Interviewer: The target is the middle component of a three-component ABC system from Streptomyces, possibly just one domain of it.

Target sequence: MQQPQAFAAFLNPALVGALQAVMAREYELKRGRPMAWPLAMVLPVLVLHRSTREALPPSIRTHLPTWAGRNPALLAGFGPRVDSTLPVLREGLRFALRHGIVQLEAGAVYAAPVSIRRAEGELQELMKAARLVGKWAATVDQPSTLLALLGVRV

Starting binder, a 67-residue minibinder: HRAALHFLIAQILYLQGEIEKGEKAGSSPEIKAKIKFLRETVKFLMASVKEAGSEEEIEEIIKELLS

Here is the predicted structure of the unmutated complex.
Amino acid sequence: MQQPQAFAAFLNPALVGALQAVMAREYELKRGRPMAWPLAMVLPVLVLHRSTREALPPSIRTHLPTWAGRNPALLAGFGPRVDSTLPVLREGLRFALRHGIVQLEAGAVYAAPVSIRRAEGELQELMKAARLVGKWAATVDQPSTLLALLGVRV
Amino acid sequence: HRAALHFLIAQILYLQGEIEKGEKAGSSPEIKAKIKFLRETVKFLMASVKEAGSEEEIEEIIKELLS
């Protein structure tokens, strides 16, 4: 199955850092404010696992609370999935910081634009989903509300 | 501009290291699929780098990262 293989191949700091940078950039563009750093430790998990990524709506027109109400089985396991992914999420953010694509200021992540041109296949699908999730998260007023909707304890 | 170029080059170098580790780890179907995906990703990253930066900028960043 290509998606389980792509998930394993994507679990490295360079590619996770790219997801975090793309999400932070899309969040900032949509909201006009930078993404709170705890979201960088949570949002990538929505796209890294195929079952969750495939359940994402095609656009942000589906409100996040509505989607959460429709997907209780996915969200029941989401918190533990975040916990198990934390090591590579930390490494990813550190990689992105070390190489200058993101900056942390006052608990928030600022990201420069970055694009992998002409990506195809599963890489393209992952990057599209990351952009969607970044925009989508930006529509929720407070990061704490977003985390609660996803069933994640900070 | 420079931050994006630096980051993309750092990704290439990191992923090339992961490919080398995978090649040494064996030839299972899982390892081969991972290496194939990483090689394709490196190709896309290289294209992005060449479109974004001059040869001089790219060489300077590579020297910095390998030092």
């Amino acid at each position: 199955m290509q998606q389980p293989q792509a998930f394993a191949a994507f679990l490295n700091p360079a590619l996770v850092g790219a997801l975090q940078a793309v999400m932070a950039r899309e969040y900032e563009l949509k909201r006009g404010r930078p993404m709170a750093w705890p979201l960088a430790m949570v949002l990538p998990v929505l796209v890294l696992h195929r079952s969750t990524r495939e359940a994402l709506p095609p656009s942000i027109r589906t409100h996040l609370p509505t989607w959460a109400g429709r997907n209780p089985a996915l969200l029941a396991g989401f918190g533990p999935r975040v916990d198990s992914t934390l090591p590579v999420l930390r490494e990813g953010l550190r990689f992105a910081l070390r190489h200058g694509i993101v900056q942390l200021e006052a608990g928030a992540v600022y990201a420069a634009p970055v694009s992998i041109r002409r990506a195809e296949g599963e890489l393209q699908e992952l990057m599209k989903a990351a952009r969607l999730v970044g925009k989508w998260a930006a529509t929720v007023d407070q990061p704490s509300t977003l985390l609660a909707l996803l069933g994640v304890r900070v | 501009h420079r931050a994006a170029l630096h980051f993309l080059i750092a990704q290439i170098l990191y992923l090339q290291g992961e490919i080398e580790k995978g090649e040494k780890a064996g030839s299972s179907p899982e390892i081969k699929a991972k290496i194939k995906f990483l090689r394709e990703t490196v190709k896309f990253l290289m294209a992005s780098v060449k479109e974004a930066g001059s040869e001089e900028e790219i060489e300077e960043i590579i020297k910095e990262l390998l030092s």

How does the binder sit?

Designer: It presents two helices. On the first, Phe7 nestles among the target's Ala18, Phe95, Ala96, Ile101 and Val114, while Gln11 and Tyr14 lie against target Ala14 and Phe95. The second runs from Lys34 and Phe37, by target Ala9, to Phe44, Ser48 and Glu51, along the target loop around Arg117. All structures and binding effects here are computed, and none is measured.

Interviewer: What does the binder edit Ala10→Val do?

Designer: It is predicted to destabilize the complex severely. Ala10 rests against target His99, and with valine the mutant has no reliable pose. A branched side chain may be too bulky there, and valine also suits a helix less well.

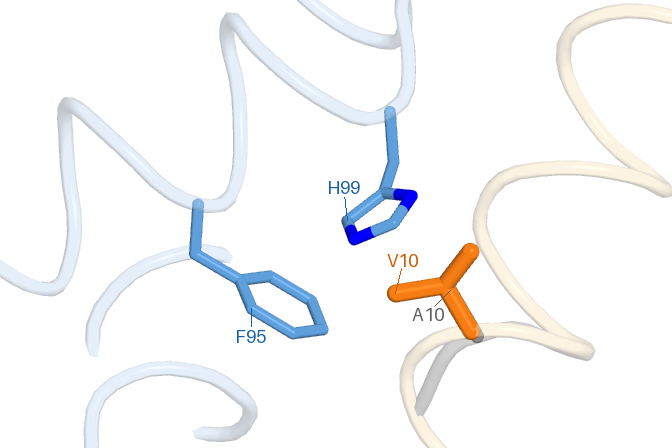
Ala10→Val laid onto the earlier pose near target Phe95 and His99, with the old side chain gray, the new one orange and target residues blue. Only one of the repeated predictions is pictured each time, with dashes for its possible hydrogen bonds; some don't hold up in repeat predictions, and the text doesn't count them.

Interviewer: And His6→Tyr?

Designer: That comes out far behind in the prediction. Binder His6 also leans on target His99, and tyrosine leaves the binder's placement uncertain. The larger ring may not fit, though there are no dependable new contacts to check.

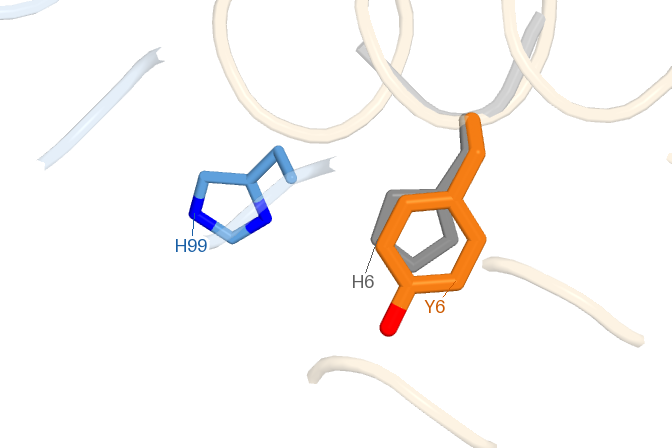
His6→Tyr laid onto the earlier pose beside target His99.

Interviewer: What about Phe7→Trp?

Designer: The modelled interaction gets much weaker. Binder Phe7 occupies the nonpolar pocket around target Phe95 and Ile101, whereas the tryptophan mutant finds no convincing arrangement. I infer that the double ring is a poor match for the pocket's shape.

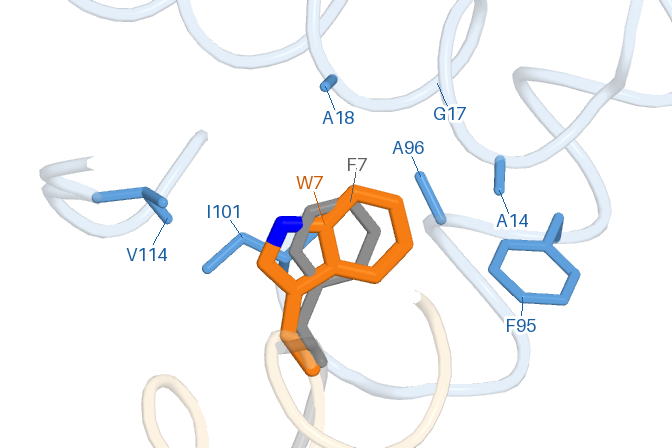
Phe7→Trp with target Ala18, Phe95, Ala96, Ile101 and Val114.

Interviewer: How does Phe44→Tyr fare?

Designer: It is computed to be favorable, and this mutant becomes the reference, the best design so far. Phenylalanine lies on target Arg118, Ala119 and Glu120; tyrosine keeps Arg118 and Ala119 and trades Glu120 for Leu123. No hydrogen bond appears, but a partly polar side chain may suit this charged loop.

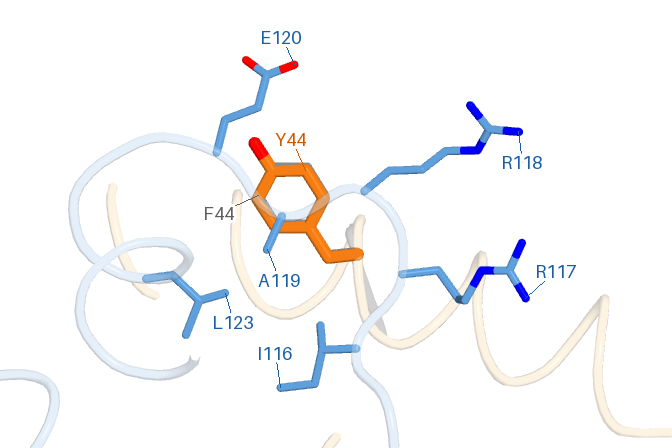
Phe44→Tyr with target Arg118, Ala119, Glu120 and Leu123.

Interviewer: What happens with Val49→Ala?

Designer: The prediction is essentially unchanged, so the reference keeps valine. Neither side chain makes lasting contact with the target, which fits a position outside the interface.

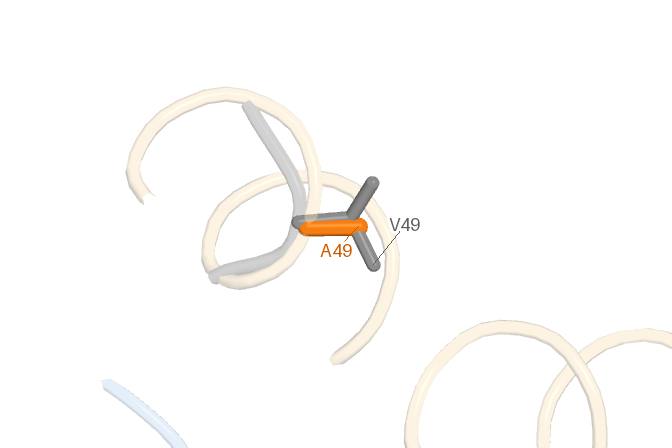
Val49→Ala, with no target residue close enough to draw.

Interviewer: And the binder's Leu15→Lys?

Designer: It is expected to reduce affinity sharply. The leucine touches the target's Ala14 and Leu15, and with lysine no trustworthy pose emerges. A long, positively charged side chain may be hard to accommodate against that patch.

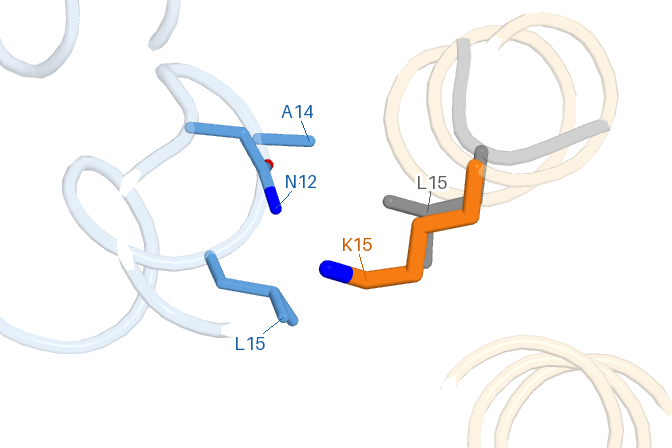
Binder Leu15→Lys laid onto the earlier pose near target Asn12, Ala14 and Leu15.

Interviewer: What does Gly22→Ala do?

Designer: It is predicted to stabilize the complex and joins Tyr44 in the reference. Position 22 has no persistent target contact before or after, although binder Ser48 now nestles against target Arg117. Alanine favors a helix more than glycine does, so the benefit may come from a steadier first helix.

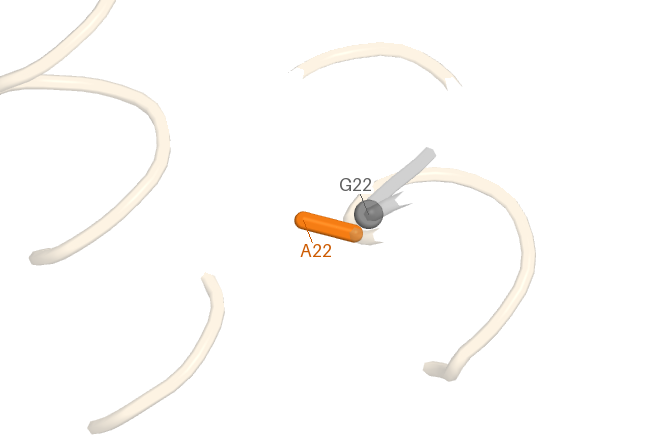
Gly22→Ala, with no target residue near enough to be shown.

Interviewer: How about Phe7→Arg?

Designer: That is computed to be highly unfavorable. The ring's contacts with target Ala18, Phe95, Ala96, Ile101 and Val114 give way to an unresolved pose. Arginine would bring a charge into a nonpolar pocket, where it is probably costly to bury.

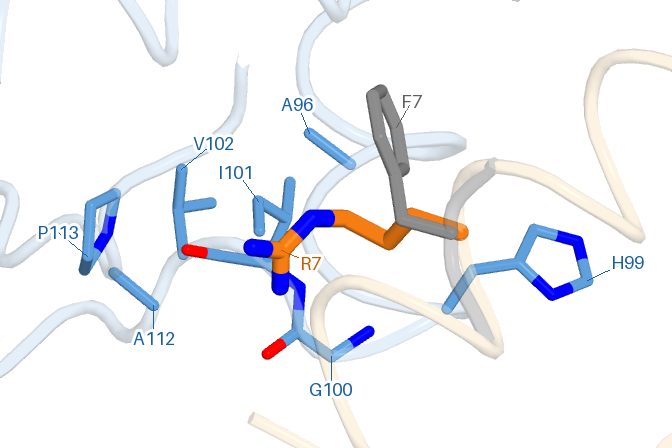
Phe7→Arg laid onto the earlier pose near target Ala96, His99, Ile101 and Pro113.

Interviewer: And Phe7→Leu?

Designer: The modelled interaction becomes far weaker, with no dependable pose. Leucine is nonpolar, but smaller than phenylalanine and not flat. Taken with tryptophan and arginine, this suggests that the pocket selects for size and shape as well as hydrophobicity.

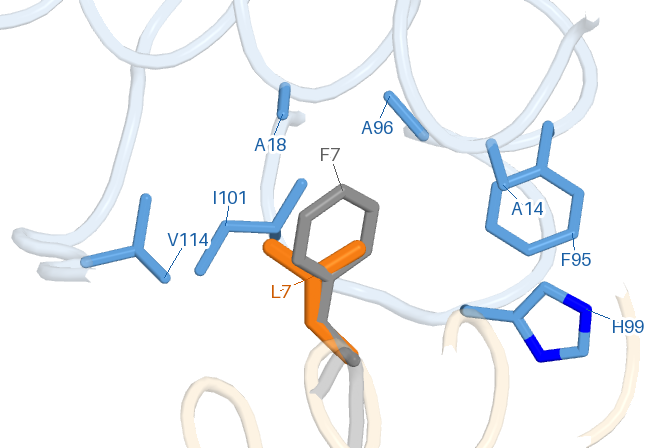
Phe7→Leu laid onto the earlier pose among target Ala18, Phe95, Ala96, Ile101 and Val114.

Interviewer: What comes of Lys34→Leu?

Designer: The mutant falls well behind in the prediction. Leucine touches target Ala9 just as lysine does, but binder Leu15 loses target Leu15, and binder Ser48 stops packing against target Arg117. The interface may shift as a whole; the local contact doesn't explain so large a drop.

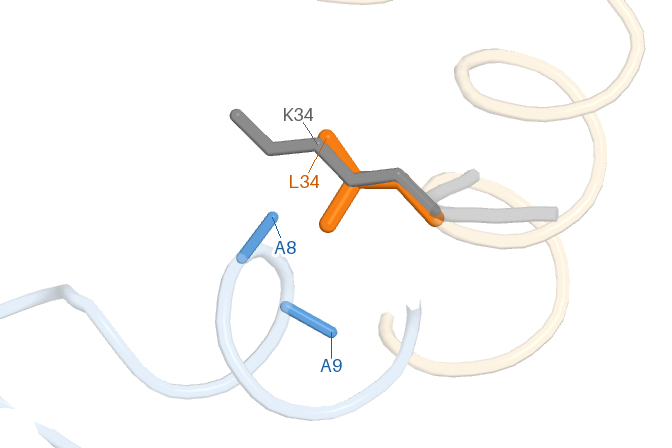
Lys34→Leu beside target Ala8 and Ala9.

Interviewer: What about Phe37→Gln?

Designer: It is predicted to destabilize the complex greatly. Binder Phe37 spans target Ala9, Phe10 and Leu123, while glutamine retains only Ala9. Target Leu15 also changes partners, from binder Leu15 to Thr41. A polar amide probably cannot replace the ring's broad cover of this hydrophobic surface.

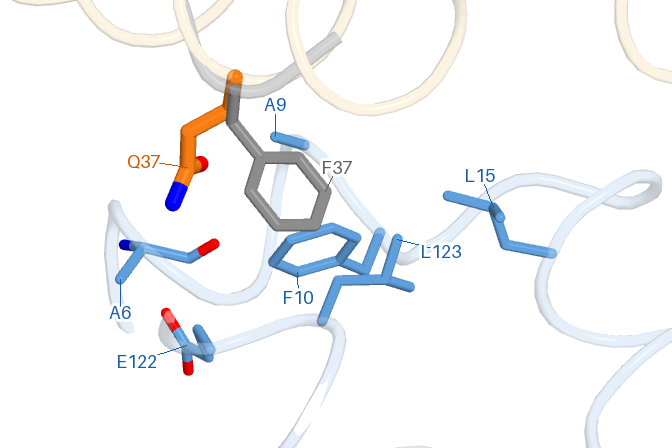
Phe37→Gln with target Ala9, Phe10, Leu15 and Leu123.

Interviewer: And Tyr44→Gln?

Designer: It is computed to be about neutral, so tyrosine stays. Glutamine gives up target Arg118, keeps Ala119, Glu120 and Leu123, and hydrogen-bonds to the Glu120 backbone. Binder Ala47 and Ser48 gain contacts along that loop, while binder Leu8, Ala10 and Phe37 lose target Val114, Phe95 and Leu123, respectively. The gains and losses may simply cancel.

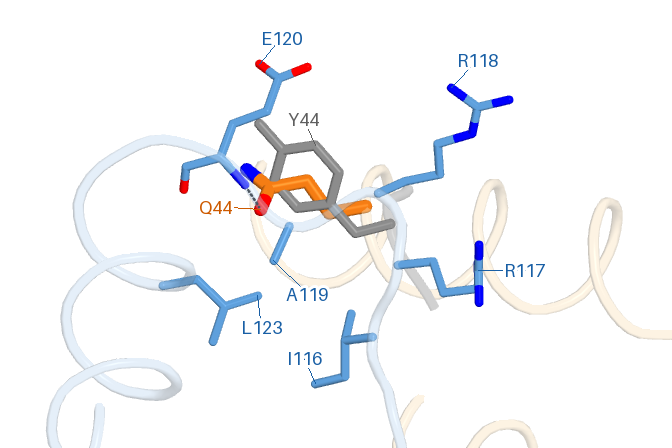
Tyr44→Gln along target Ile116 to Glu120, with Leu123.

Interviewer: How does Gln11→Met fare?

Designer: It is expected to enhance affinity, and is carried forward with Tyr44 and Ala22. Glutamine touches target Ala14 and hydrogen-bonds to its backbone. Methionine gives up the bond but reaches across target Ala14, Leu15 and Ala18. That nonpolar fit seems to outweigh both the lost bond and the slipping of binder Phe7 from target Val114 and binder Ala10 from target Phe95.

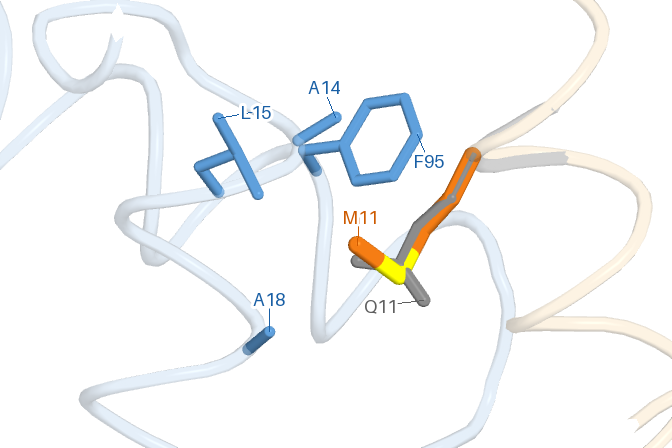
Gln11→Met with target Ala14, Leu15, Ala18 and Phe95.

Interviewer: What does Leu38→Asn do?

Designer: It comes out level in the prediction and isn't kept. Either side chain only grazes target Ala9 and Asn12. Target Val114 switches from binder Leu8 to Phe7, and binder Met11 and Leu15 lose target Leu15 and Ala14, respectively, with little apparent net effect.

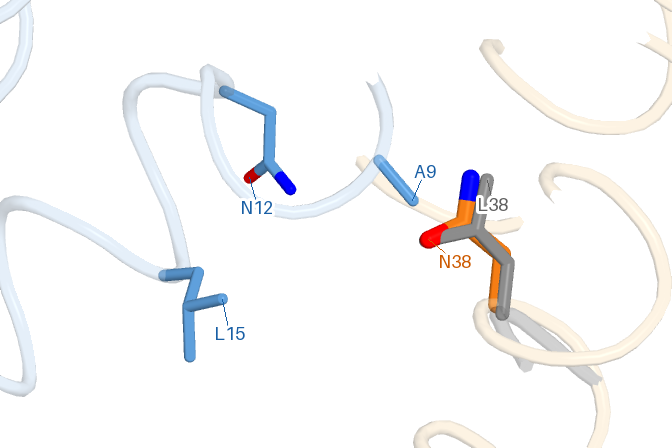
Leu38→Asn near target Ala9, Asn12 and Leu15.

Interviewer: And Leu8→Trp?

Designer: The modelled interaction gets weaker, so leucine remains. Binder Leu8 rests on target Val114; tryptophan keeps that contact, extends to target Ser115 and hydrogen-bonds to its backbone. These additions don't account for the decline, though fitting a bulky ring may carry a cost of its own.

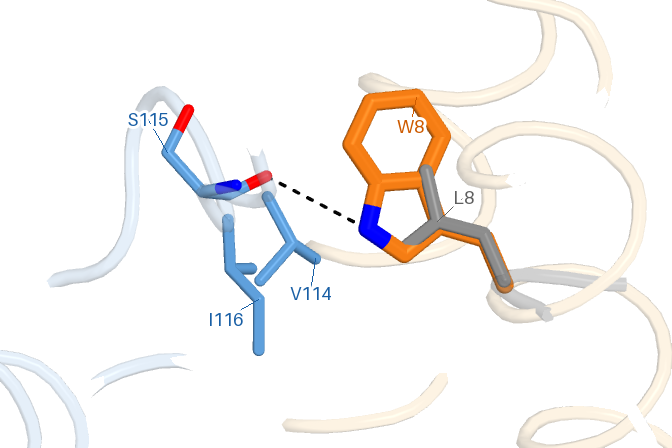
Leu8→Trp beside target Val114, Ser115 and Ile116.

Interviewer: What happens with Tyr44→Ile?

Designer: Affinity is expected to stay about the same, and the reference stands. Isoleucine holds target Ala119 and Leu123 but lets go of Arg118 and Glu120. Tyrosine, glutamine and isoleucine all reach Leu123, which the original phenylalanine does not, so that contact may matter more than polarity or a ring.

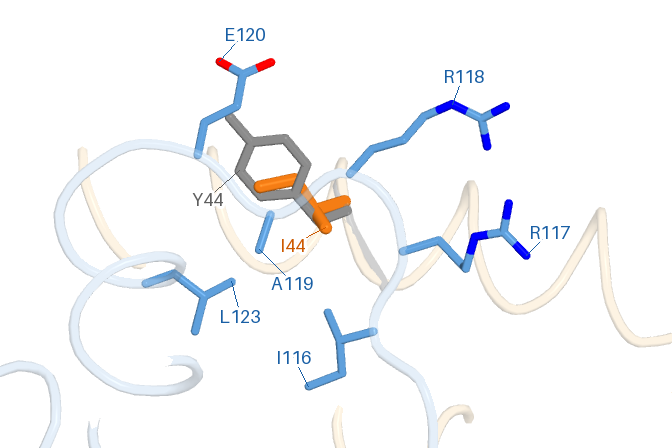
Tyr44→Ile with target Arg118, Ala119, Glu120 and Leu123.

Interviewer: How about Glu51→Gln?

Designer: It is predicted to leave the complex about as stable, so glutamate stays. The salt bridge to target Arg117 becomes a hydrogen bond, with packing against the same arginine. A neutral polar partner appears to serve equally well.

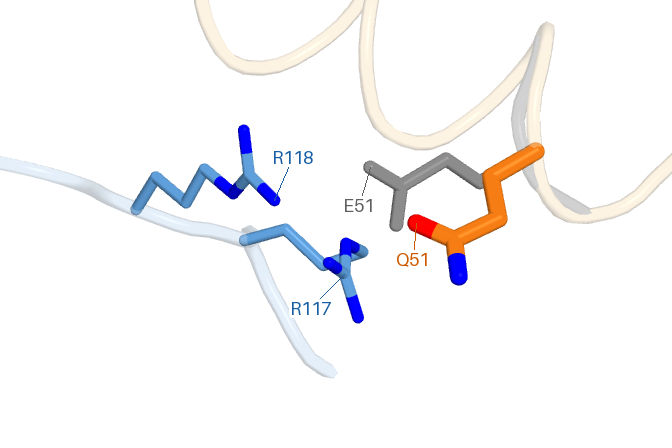
Glu51→Gln beside target Arg117 and Arg118.

Interviewer: And the binder's Leu15→Asp?

Designer: The modelled interaction is little changed, and the edit isn't adopted. Leucine's contact with target Ala14 is replaced by a hydrogen bond to target Asn12. Binder Ala10 regains target Phe95, while binder Met11 loses target Leu15. So charge alone is unlikely to explain the lysine result. Length or sign may matter, though that mutant comes from an earlier reference.

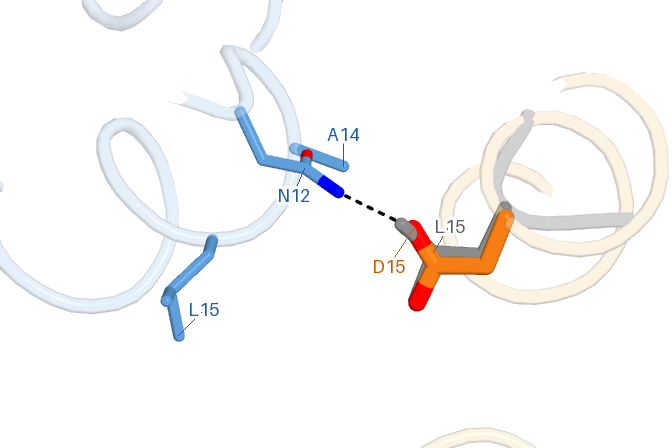
Binder Leu15→Asp with target Asn12, Ala14 and Leu15.

Interviewer: What does Met11→Arg do?

Designer: It is computed to be strongly unfavorable. Methionine lies over target Ala14, Leu15 and Ala18, and with arginine the binder has no credible placement. This patch accepts neutral glutamine and prefers methionine, so it probably resists a large charged group.

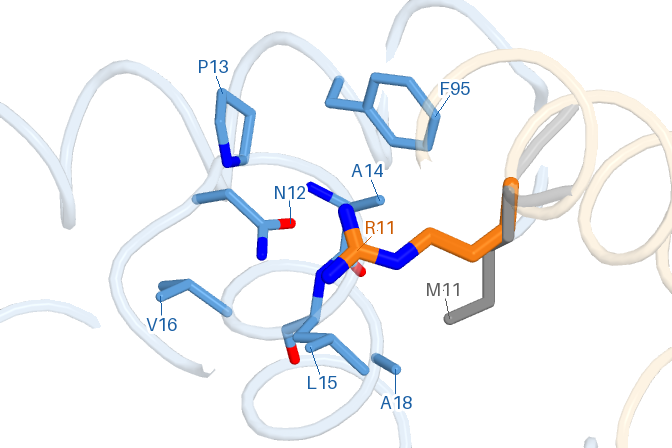
Met11→Arg laid onto the earlier pose near target Ala14, Leu15, Ala18 and Phe95.

Interviewer: Which design is best overall?

Designer: The one carrying Gln11→Met/Gly22→Ala/Phe44→Tyr. It comes out far ahead of the start in the prediction, and its interface is modelled with confidence.

Final sequence: HRAALHFLIAMILYLQGEIEKAEKAGSSPEIKAKIKFLRETVKYLMASVKEAGSEEEIEEIIKELLS

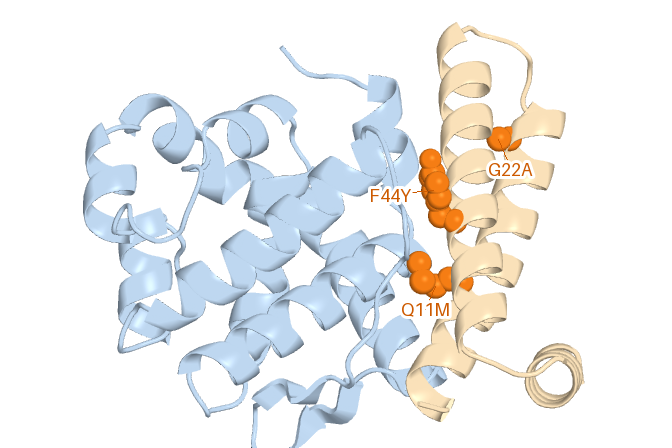
The whole final complex, with the target pale blue, the binder pale orange and the side chains that differ from the start as orange spheres.

Interviewer: What does this target want from a binder?

Designer: The predictions favor well-fitted nonpolar side chains at the center. That means phenylalanine at binder position 7 for the target's Phe95 and Ile101 pocket, methionine at 11 across target Ala14, Leu15 and Ala18, and phenylalanine at 37 over target Phe10 and Leu123. They also favor keeping binder His6 and a small Ala10 against target His99, leucine at 8 and lysine at 34. Away from the interface, alanine is preferred to glycine at 22.

The edges look more forgiving. Binder position 44 takes tyrosine, glutamine or isoleucine, each reaching target Leu123; 51 takes glutamate or glutamine opposite target Arg117; and 15 takes leucine or aspartate. The changes to avoid, by these predictions, are added bulk at binder positions 6, 8 and 10, long positive side chains at 7, 11 and 15, a larger or smaller hydrophobe at 7, and a polar amide in place of Phe37.